The site on this copper-binding protein mixes two kinds of chemistry. Its strands expose greasy isoleucine, phenylalanine and methionine side chains alongside charged and polar ones, so an antibody must cover the former without stranding the latter.

The target: MINTIQAHVIGASRYSMDNGVKGAKVTIMQPSAQDNENQLGNQVSTMSAPYEILDQLHAFAPHMPCPLELDIEFRASGGKATMHVLAARKPSATGGQQQPASNGDKK

The starting antibody Fv: VH: QVQLVQSGAEVKKTGSSVKVSCKASGYFSDILVFHWVRQAPGQALEWMGHFFIFFNQPKYNDKFKGRVTLTVDRSMSTAYMELSSLRSEDTAMYYCKTYLLNRDYWGQGTMVTVSS VL: DIVMTQSPDSLAVSLGERATINCKSSQSLYYPKKKKNLLTWYQQKPGQPPKLLIYWASTRASGVPDRFSGSGSGTDFTLTISSLQAEDVAVYYCQNDLNNTVTFGQGTKVEIK

Here is the predicted structure of the unmutated complex.
């Protein structure tokens, strides 16, 4: 299942190993959960992505950290579910929302 | 494996609200996305919205025009769906579901009956 | 929003014969990054929650018998039951999952003739 979400992207990096293994990482930030007394401010998370994700992110680099619309997929890794960024794009009509949806999440 | 157990059937009057709970067991983590789907008697399935726990992000079907509120209580491993300003056409079976690693997990359903 | 239209509304098929259910979407469900169509099929038996049959238009979910198959692309999709069995009496729903805006078809009731 692919989920489309909005997140503040801080940056991304990619790697290419001598054995031909390639990939990327996309780093986001989000406010600490209010019900978590052991966190303050913003939390940083890193998600895996294909090597080519930087081609989609290049246009946004001068504006980072910025809100982007991300397509997220879950993948099994070492028996655990992990998040993988498939695509990134400019947010549609309005910024990311953590409130009841209206027509503001235009696709 | 995830097991979803929903709260019991409800009988409500028009204009009131209902809050259905969906308790997860066997597995609960921030990467879960809880969907809410309802079905009026003899009718098609209708998606109401979802809540992506990691991003603390609800998304709603615009049909409900802000009448639906989705929340999660992490300490209780429980998702909630609240539907306000109830109408007779809101009489339906309400399901919670989640999807994890190519498997689909559904609650048993909660019947909500709305009468005047 | 994407409108999902199923045909027929109901279908009566003799045991062991082929049942064919069509689903049409108002927009393409193709997702280029996966090279897949984001179309899901559910089976719902009376008094039960829906059960996942097919995802990505043609991939059978775990534990689903080989007699169930999905095909199609873009806006036109088909669920086929190659040899109907008594336990396959149910309502079948197609669902889009494109851009995380979920809509269902109206359902197709399959009965034994």
């Amino acid at each position: 299942m692919i989920n489309t979400i909005q997140a503040h992207v801080i940056g991304a990096s990619r790697y290419s190993m001598d054995n031909g293994v390639k990939g990327a990482k996309v780093t986001i930030m989000q406010p600490s959960a209010q019900d978590n007394e052991n966190q303050l401010g913003n939390q940083v998370s890193t998600m895996s992505a294909p090597y080519e994700i930087l081609d989609q992110l290049h246009a946004f680099a001068p504006h980072m950290p910025c809100p982007l619309e991300l397509d997220i997929e879950f993948r099994a890794s070492g028996g655990k579910a992990t998040m993988h960024v498939l695509a990134a794009r400019k947010p549609s009509a309005t910024g990311g929302q953590q409130q009841p949806a209206s027509n503001g999440d235009k696709k | 494996q995830v097991q979803l157990v929903q709260s019991g059937a409800e009988v409500k009057k028009t204009g009131s609200s209902v809050k259905v709970s969906c308790k997860a067991s066997g597995y609960f983590s921030d990467i879960l996305v809880f969907h809410w789907v309802r079905q009026a008697p003899g009718q098609a399935l209708e998606w109401m919205g979802h809540f992506f726990i990691f991003f603390n992000q609800p998304k709603y079907n615009d049909k409900f025009k802000g009448r639906v509120t989705l929340t999660v209580d992490r300490s209780m491993s429980t998702a909630y769906m609240e539907l306000s300003s109830l109408r007779s056409e809101d009489t339906a079976m309400y399901y919670c579901k989640t999807y994890l690693l190519n498997r689909d997990y559904w609650g048993q359903g909660t019947m909500v009956t709305v009468s005047s | 929003d994407i409108v999902m239209t199923q045909s027929p509304d109901s279908l009566a098929v003799s045991l062991g014969e082929r049942a064919t259910i069509n689903c049409k979407s108002s927009q393409s469900l193709y997702y280029p990054k996966k090279k897949k169509n984001l179309l899901t099929w559910y089976q719902q038996k009376p008094g039960q929650p829906p059960k996942l049959l097919i995802y990505w238009a043609s991939t059978r979910a775990s534990g689903v018998p080989d007699r169930f198959s999905g095909s199609g692309s873009g806006t036109d999709f088909t669920l086929t039951i190659s040899s109907l069995q008594a336990e396959d009496v149910a309502v079948y729903y197609c669902q889009n999952d494109l851009n995380n805006t979920v809509t269902f078809g109206q359902g197709t009731k399959v009965e034994i003739k």

Heavy- and light-chain residues carry the prefixes H: and L:, target residues have none, and numbering runs sequentially along each chain. All structures and effects on binding described here come from a predictive model, not from measurement at the bench. Each trial modifies the reference, meaning the best design so far, and is compared with it.

The first trial is H:F55W + H:P58I + H:L101W. H:F55 rests on I5, I28 and M83, H:P58 on Q99, and H:L101 on A76 and A81. The variant is predicted to bind more weakly. Both tryptophans reach additional residues, but H:I58 loses Q99 and H:F54 slips off S45. The extra bulk may displace neighbors, though no replacement can be blamed individually.

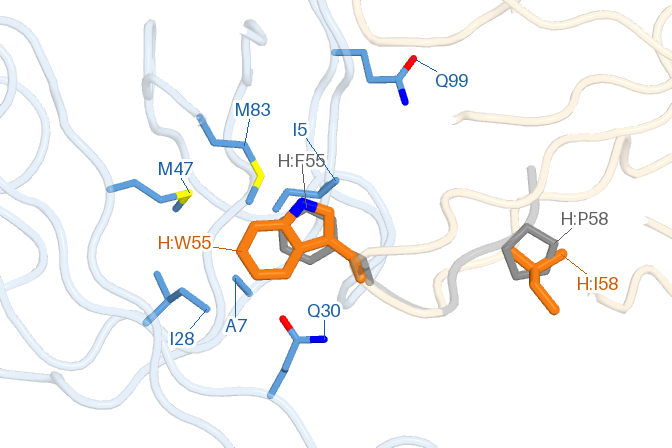
H:F55W and H:P58I near I5, I28, M83 and Q99, with old side chains gray, new ones orange and target residues blue. Throughout, dashed lines are the polar contacts of just the one model drawn; a bond that most other predictions lack is treated as absent in the text.

Next comes H:P58S + L:K33Y, where the proline touches Q99 and the lysine only A87. This design is predicted to bind more tightly and becomes the reference. In a shifted pose, H:S58 hydrogen-bonds to Q99 and, backbone to backbone, to Q97, while L:Y33 spreads across Q56, L86 and A87. Either could help: serine has a backbone NH that proline lacks, and a ring offers a broad packing surface.

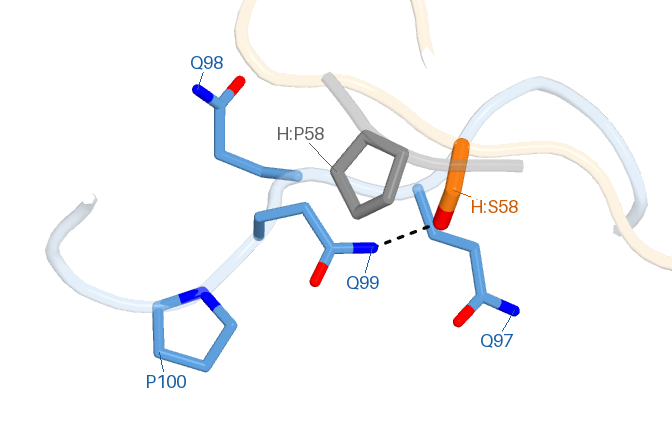
H:P58S beside Q97, Q98 and Q99.

H:F54G + L:D97E removes a ring that lies against Q30, S45 and M83 and lengthens an acid that touches M1. Predicted binding is about the same, so the reference stays. Glycine keeps the backbone hydrogen bond to Q30, and glutamate still meets M1. The ring's packing appears dispensable here.

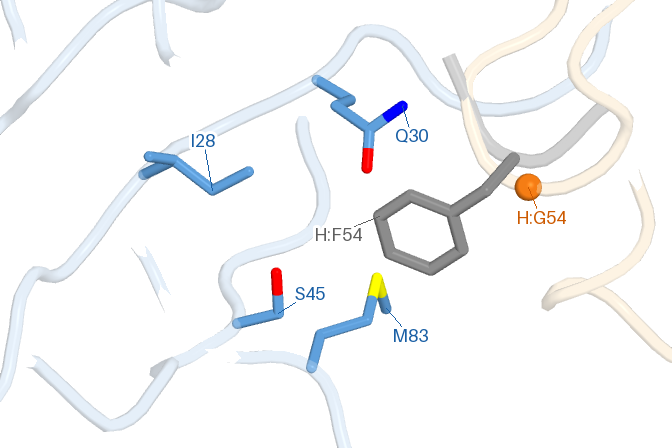
H:F54G with Q30, S45 and M83.

H:F54V + L:Y33F revisits that ring and strips the hydroxyl from the tyrosine on Q56, L86 and A87. The pair is predicted to bind worse. H:V54 keeps only M83, losing the backbone bond to Q30, and L:F33 loses L86. Since glycine was tolerated, a branched valine may suit this loop's shape less well than no side chain at all.

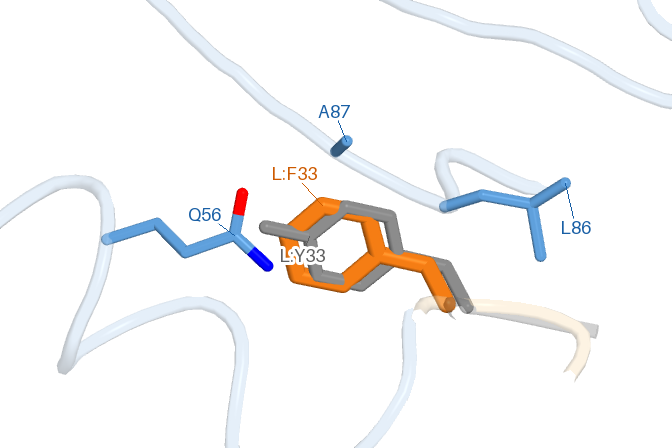
L:Y33F with Q56, L86 and A87.

In H:I31K + H:F52I, the original isoleucine contacts F74 and A81, and the phenylalanine N3, I5, F74 and M83. The result is predicted to bind better and takes over as the reference. H:K31 adds M83, presumably using its hydrocarbon stem, while H:I52 retains just N3 and F74. The pose shifts, so the smaller residue may let the loops settle more comfortably, but the two effects cannot be separated.

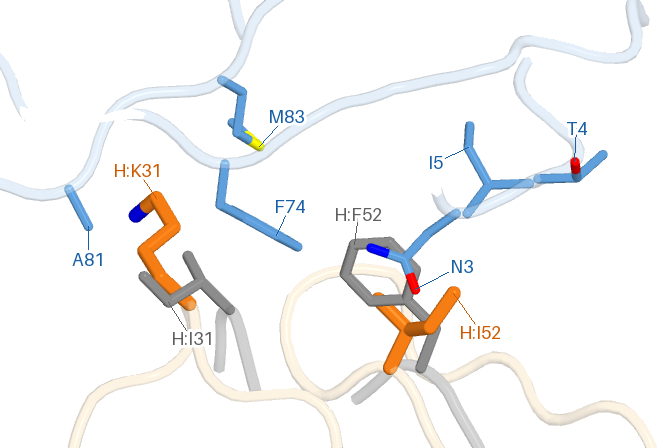
H:F52I and H:I31K near N3, I5, F74, A81 and M83.

H:F54V + H:F55L + H:Y99K replaces three aromatics. H:F54 touches S45 and M83 and bonds to Q30, H:F55 covers I5, I28, I72 and M83, and H:Y99 meets M1. This variant is predicted to bind far more weakly. H:K99 still reaches M1, but H:V54 lacks the Q30 bond and H:L55 holds only I5. Uncovering so much hydrophobic surface is a likely cost.

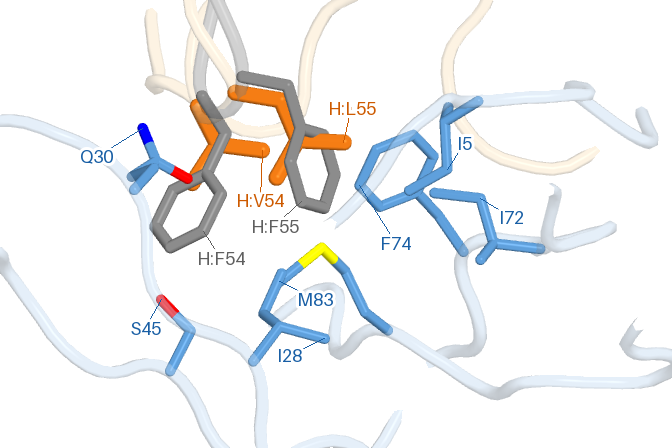
H:F55L and H:F54V with I5, I28, Q30, I72, F74 and M83.

H:F54W + L:N99S enlarges the ring on S45 and M83 and changes an asparagine with no steady target contact. The design is predicted to bind worse. Tryptophan keeps Q30 and M83 but not S45, and L:S99 makes no lasting contact. As the pose moves, L:N100 loses its packing and hydrogen bond with T4, so the harm may be indirect.

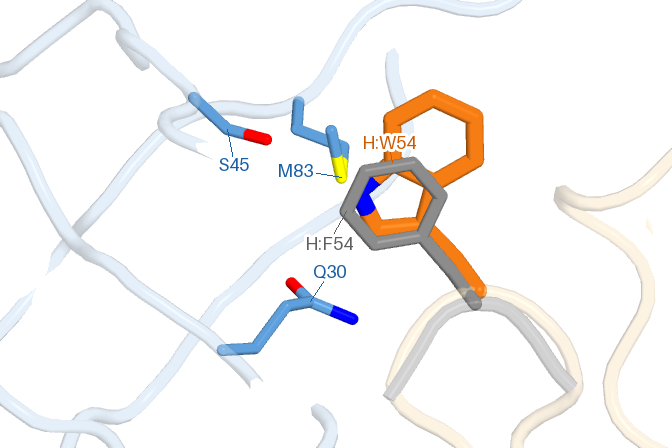
H:F54W with Q30, S45 and M83.

L:Y31N + L:N99L pairs another change at that asparagine with replacement of a tyrosine that lies on I2, D71 and L86 and hydrogen-bonds to D71. It is predicted to bind more weakly. L:N31 merely grazes I2, and L:L99 finds no partner. Asparagine can form hydrogen bonds, but is probably too short to reach D71.

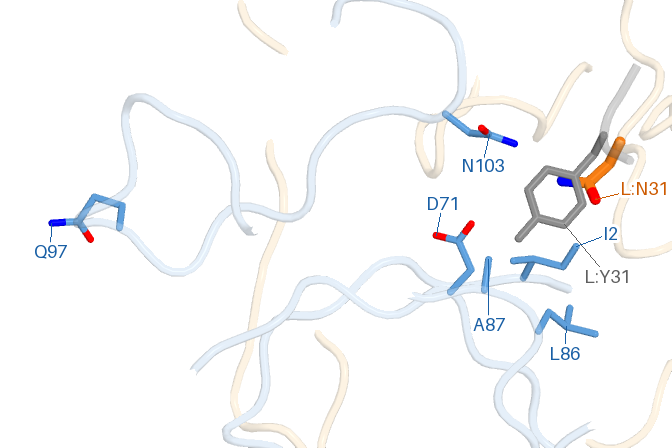
L:Y31N with I2, D71 and L86.

H:I52P + L:Y33H + L:D97R alters residues touching, respectively, N3 and F74; Q56, L86 and A87; and M1. The combination is predicted to bind far worse. Proline only brushes I5, histidine loses Q56, and arginine stays on M1. Lost packing on F74 and a proline-constrained backbone are plausible causes, although the charge reversal could also matter.

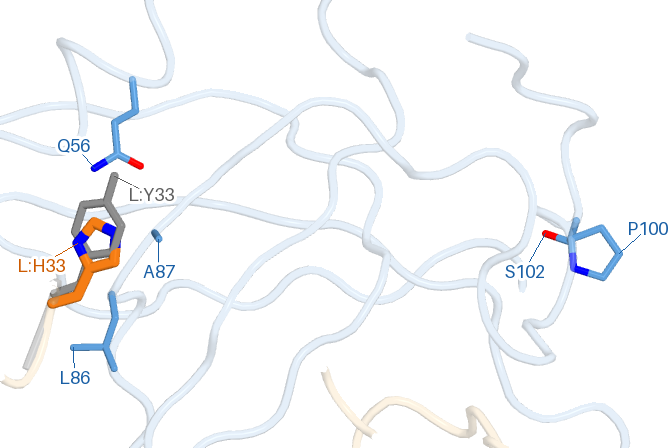
L:Y33H with Q56, L86 and A87.

H:F54Y + H:Q57W changes the ring on S45 and M83 and a glutamine that packs against I5 and Q6 and bonds to the Q6 backbone. This pair is predicted to bind more weakly. H:Y54 hydrogen-bonds to S45 instead of Q30, while H:W57 bonds to the T4 backbone instead of Q6 and extends to G96, Q97 and Q98. The new contacts may not repay the original bonds, particularly if that end of the target is mobile.

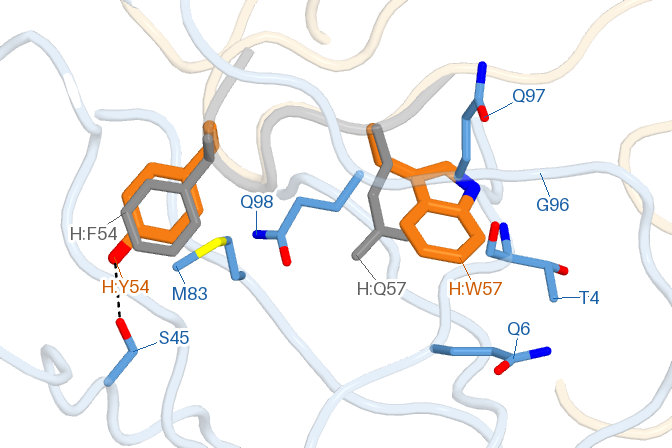
H:Q57W and H:F54Y near T4, Q6, S45, M83 and Q98.

L:Y30R + L:Y31S replaces adjacent tyrosines, the first without a steady contact and the second on I2, D71 and L86. The variant is predicted to bind worse. Arginine gains nothing, serine scarcely reaches I2, and L:Y33 comes off Q56. As with asparagine, a short polar residue at position 31 seems unable to supply the packing or the D71 bond.

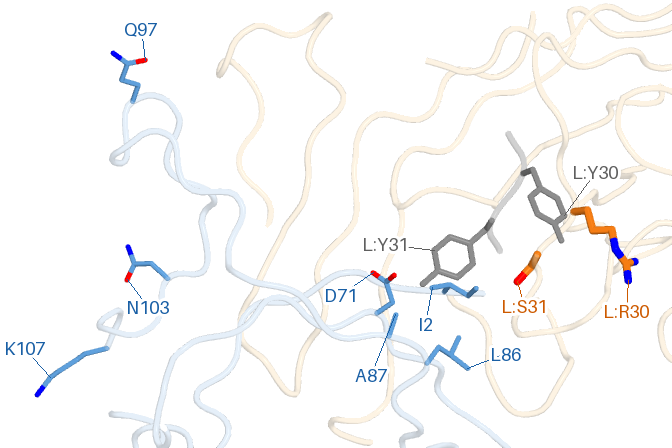
L:Y31S and L:Y30R near I2, D71 and L86.

H:F54L + L:N99Q again changes the ring on S45 and M83 and the noncontacting asparagine. It is predicted to bind more weakly. Leucine keeps the Q30 bond and packs on F74 and M83, while glutamine skims T4. However, H:V33 and H:I52 lose F74 and H:K31 loses M83, suggesting that leucine competes with its neighbors for the same surface.

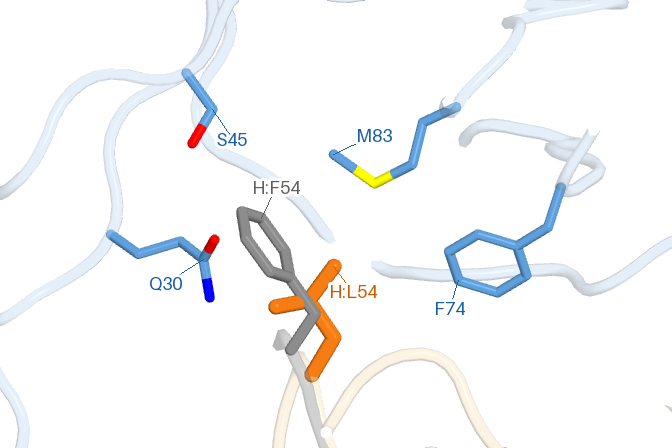
H:F54L with Q30, S45, F74 and M83.

H:V33Y + H:F54L + L:Y30F combines that leucine with changes to a valine on F74 and to the noncontacting L:Y30. This design is predicted to bind far worse. H:Y33 spans M1, N3 and F74, H:L54 retains only M83, and L:F30 stays out of contact. A large ring in place of valine may push the partners out of register.

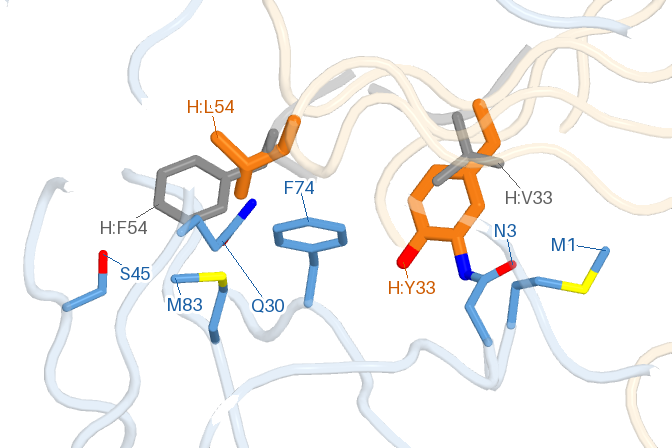
H:F54L and H:V33Y near M1, N3, Q30, F74 and M83.

H:F55L + L:Y33Q removes the ring covering I5, I28, I72 and M83 and the one on Q56, L86 and A87. The variant is predicted to bind far more weakly. Leucine again holds only I5, glutamine loses Q56, and H:Q57 no longer packs on I5 or Q6. Both large losses involving H:F55L suggest that leucine cannot fill this patch, though it is never tested alone.

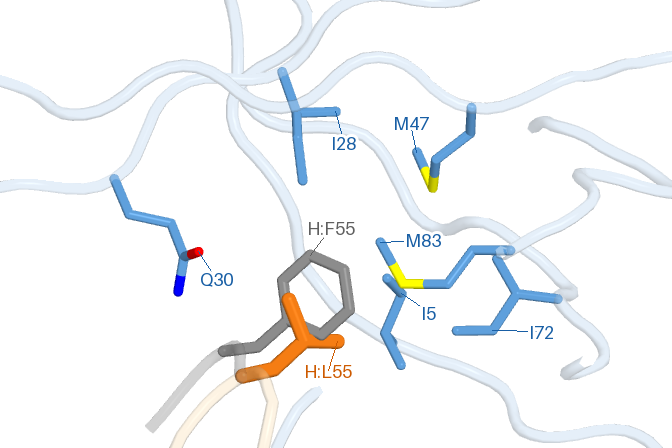
H:F55L with I5, I28, I72 and M83.

H:L101E + L:Y30L changes a leucine on R75 and A76 and, once more, the noncontacting tyrosine. Predicted binding is essentially unchanged, and the reference stands. Glutamate touches A76 but forms no salt bridge with R75, and L:L30 has no steady contact. A nearby opposite charge does not guarantee a useful pairing.

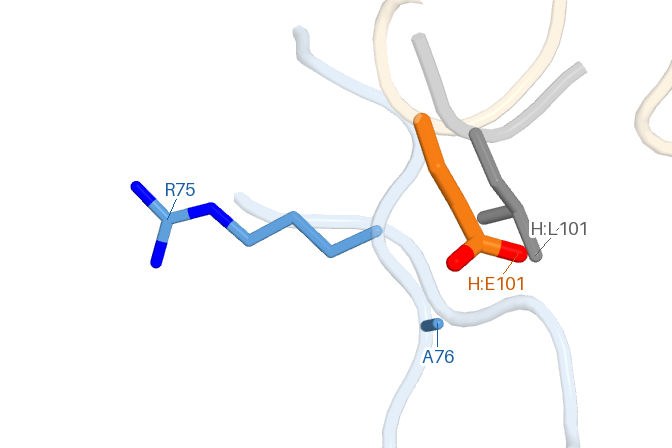
H:L101E with R75 and A76.

H:I53V + H:L100F + L:Y55L replaces three residues with no steady target contact, the last in the framework. The design is predicted to bind more tightly and becomes the reference. H:F100 now packs on A81, L:L55 brushes M1, and H:V53 remains out of contact. In the shifted pose H:L101 gains G79 and K80. Better coverage of this edge is a plausible reason, but the credit belongs to the set.

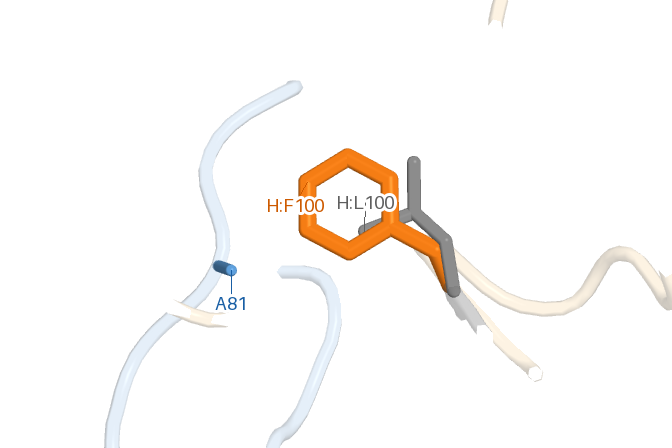
H:L100F beside A81.

L:Y33F + L:D97Y changes the tyrosine on Q56, L86 and A87 and an aspartate that only grazes M1 and I2. Predicted binding is much the same, leaving the reference in place. Phenylalanine keeps all three contacts, and L:Y97 packs on M1 and I2 without evident benefit. The hydroxyl at position 33 seems optional, which points toward valine as the liability in the earlier H:F54V + L:Y33F.

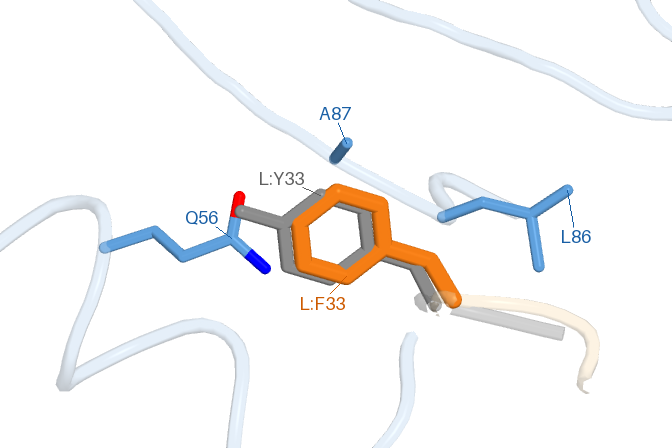
L:Y33F with Q56, L86 and A87.

The best design overall carries H:I31K + H:F52I + H:I53V + H:P58S + H:L100F + L:K33Y + L:Y55L. It is predicted to bind far better than the start, with a confidently modelled interface.

Its sequence: VH: QVQLVQSGAEVKKTGSSVKVSCKASGYFSDKLVFHWVRQAPGQALEWMGHFIVFFNQSKYNDKFKGRVTLTVDRSMSTAYMELSSLRSEDTAMYYCKTYFLNRDYWGQGTMVTVSS VL: DIVMTQSPDSLAVSLGERATINCKSSQSLYYPYKKKNLLTWYQQKPGQPPKLLILWASTRASGVPDRFSGSGSGTDFTLTISSLQAEDVAVYYCQNDLNNTVTFGQGTKVEIK

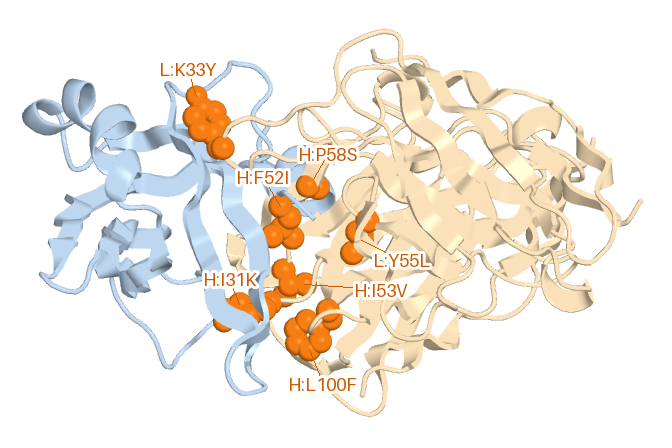
The whole final complex, with the target pale blue, the binder pale orange and side chains that differ from the start as orange spheres.

The predictions favor well-fitted rings and compact neighbors. They favor phenylalanine at H:55 over I5, I28, I72 and M83, tyrosine at L:31 to cover I2 and L86 while bonding to D71, and tyrosine or phenylalanine at L:33 against Q56, L86 and A87. Around F74 and A81, the favored combination is H:K31, H:V33, H:I52 and H:F100. Polar residues complete the interface: H:Q57 and L:N100 bond to the backbone of Q6 and T4, and L:K34 pairs with E73. Serine at H:58 belongs to the favored set, although H:N56 holds Q99 in the final model.

At H:54, phenylalanine or glycine is tolerated, whereas every design with valine, leucine, tyrosine or tryptophan there is predicted to bind worse. The predictions also argue against leucine at H:55, short polar residues at L:31, proline at H:52, and bulky rings at H:33 or H:57, with the caution that each was tried alongside other replacements.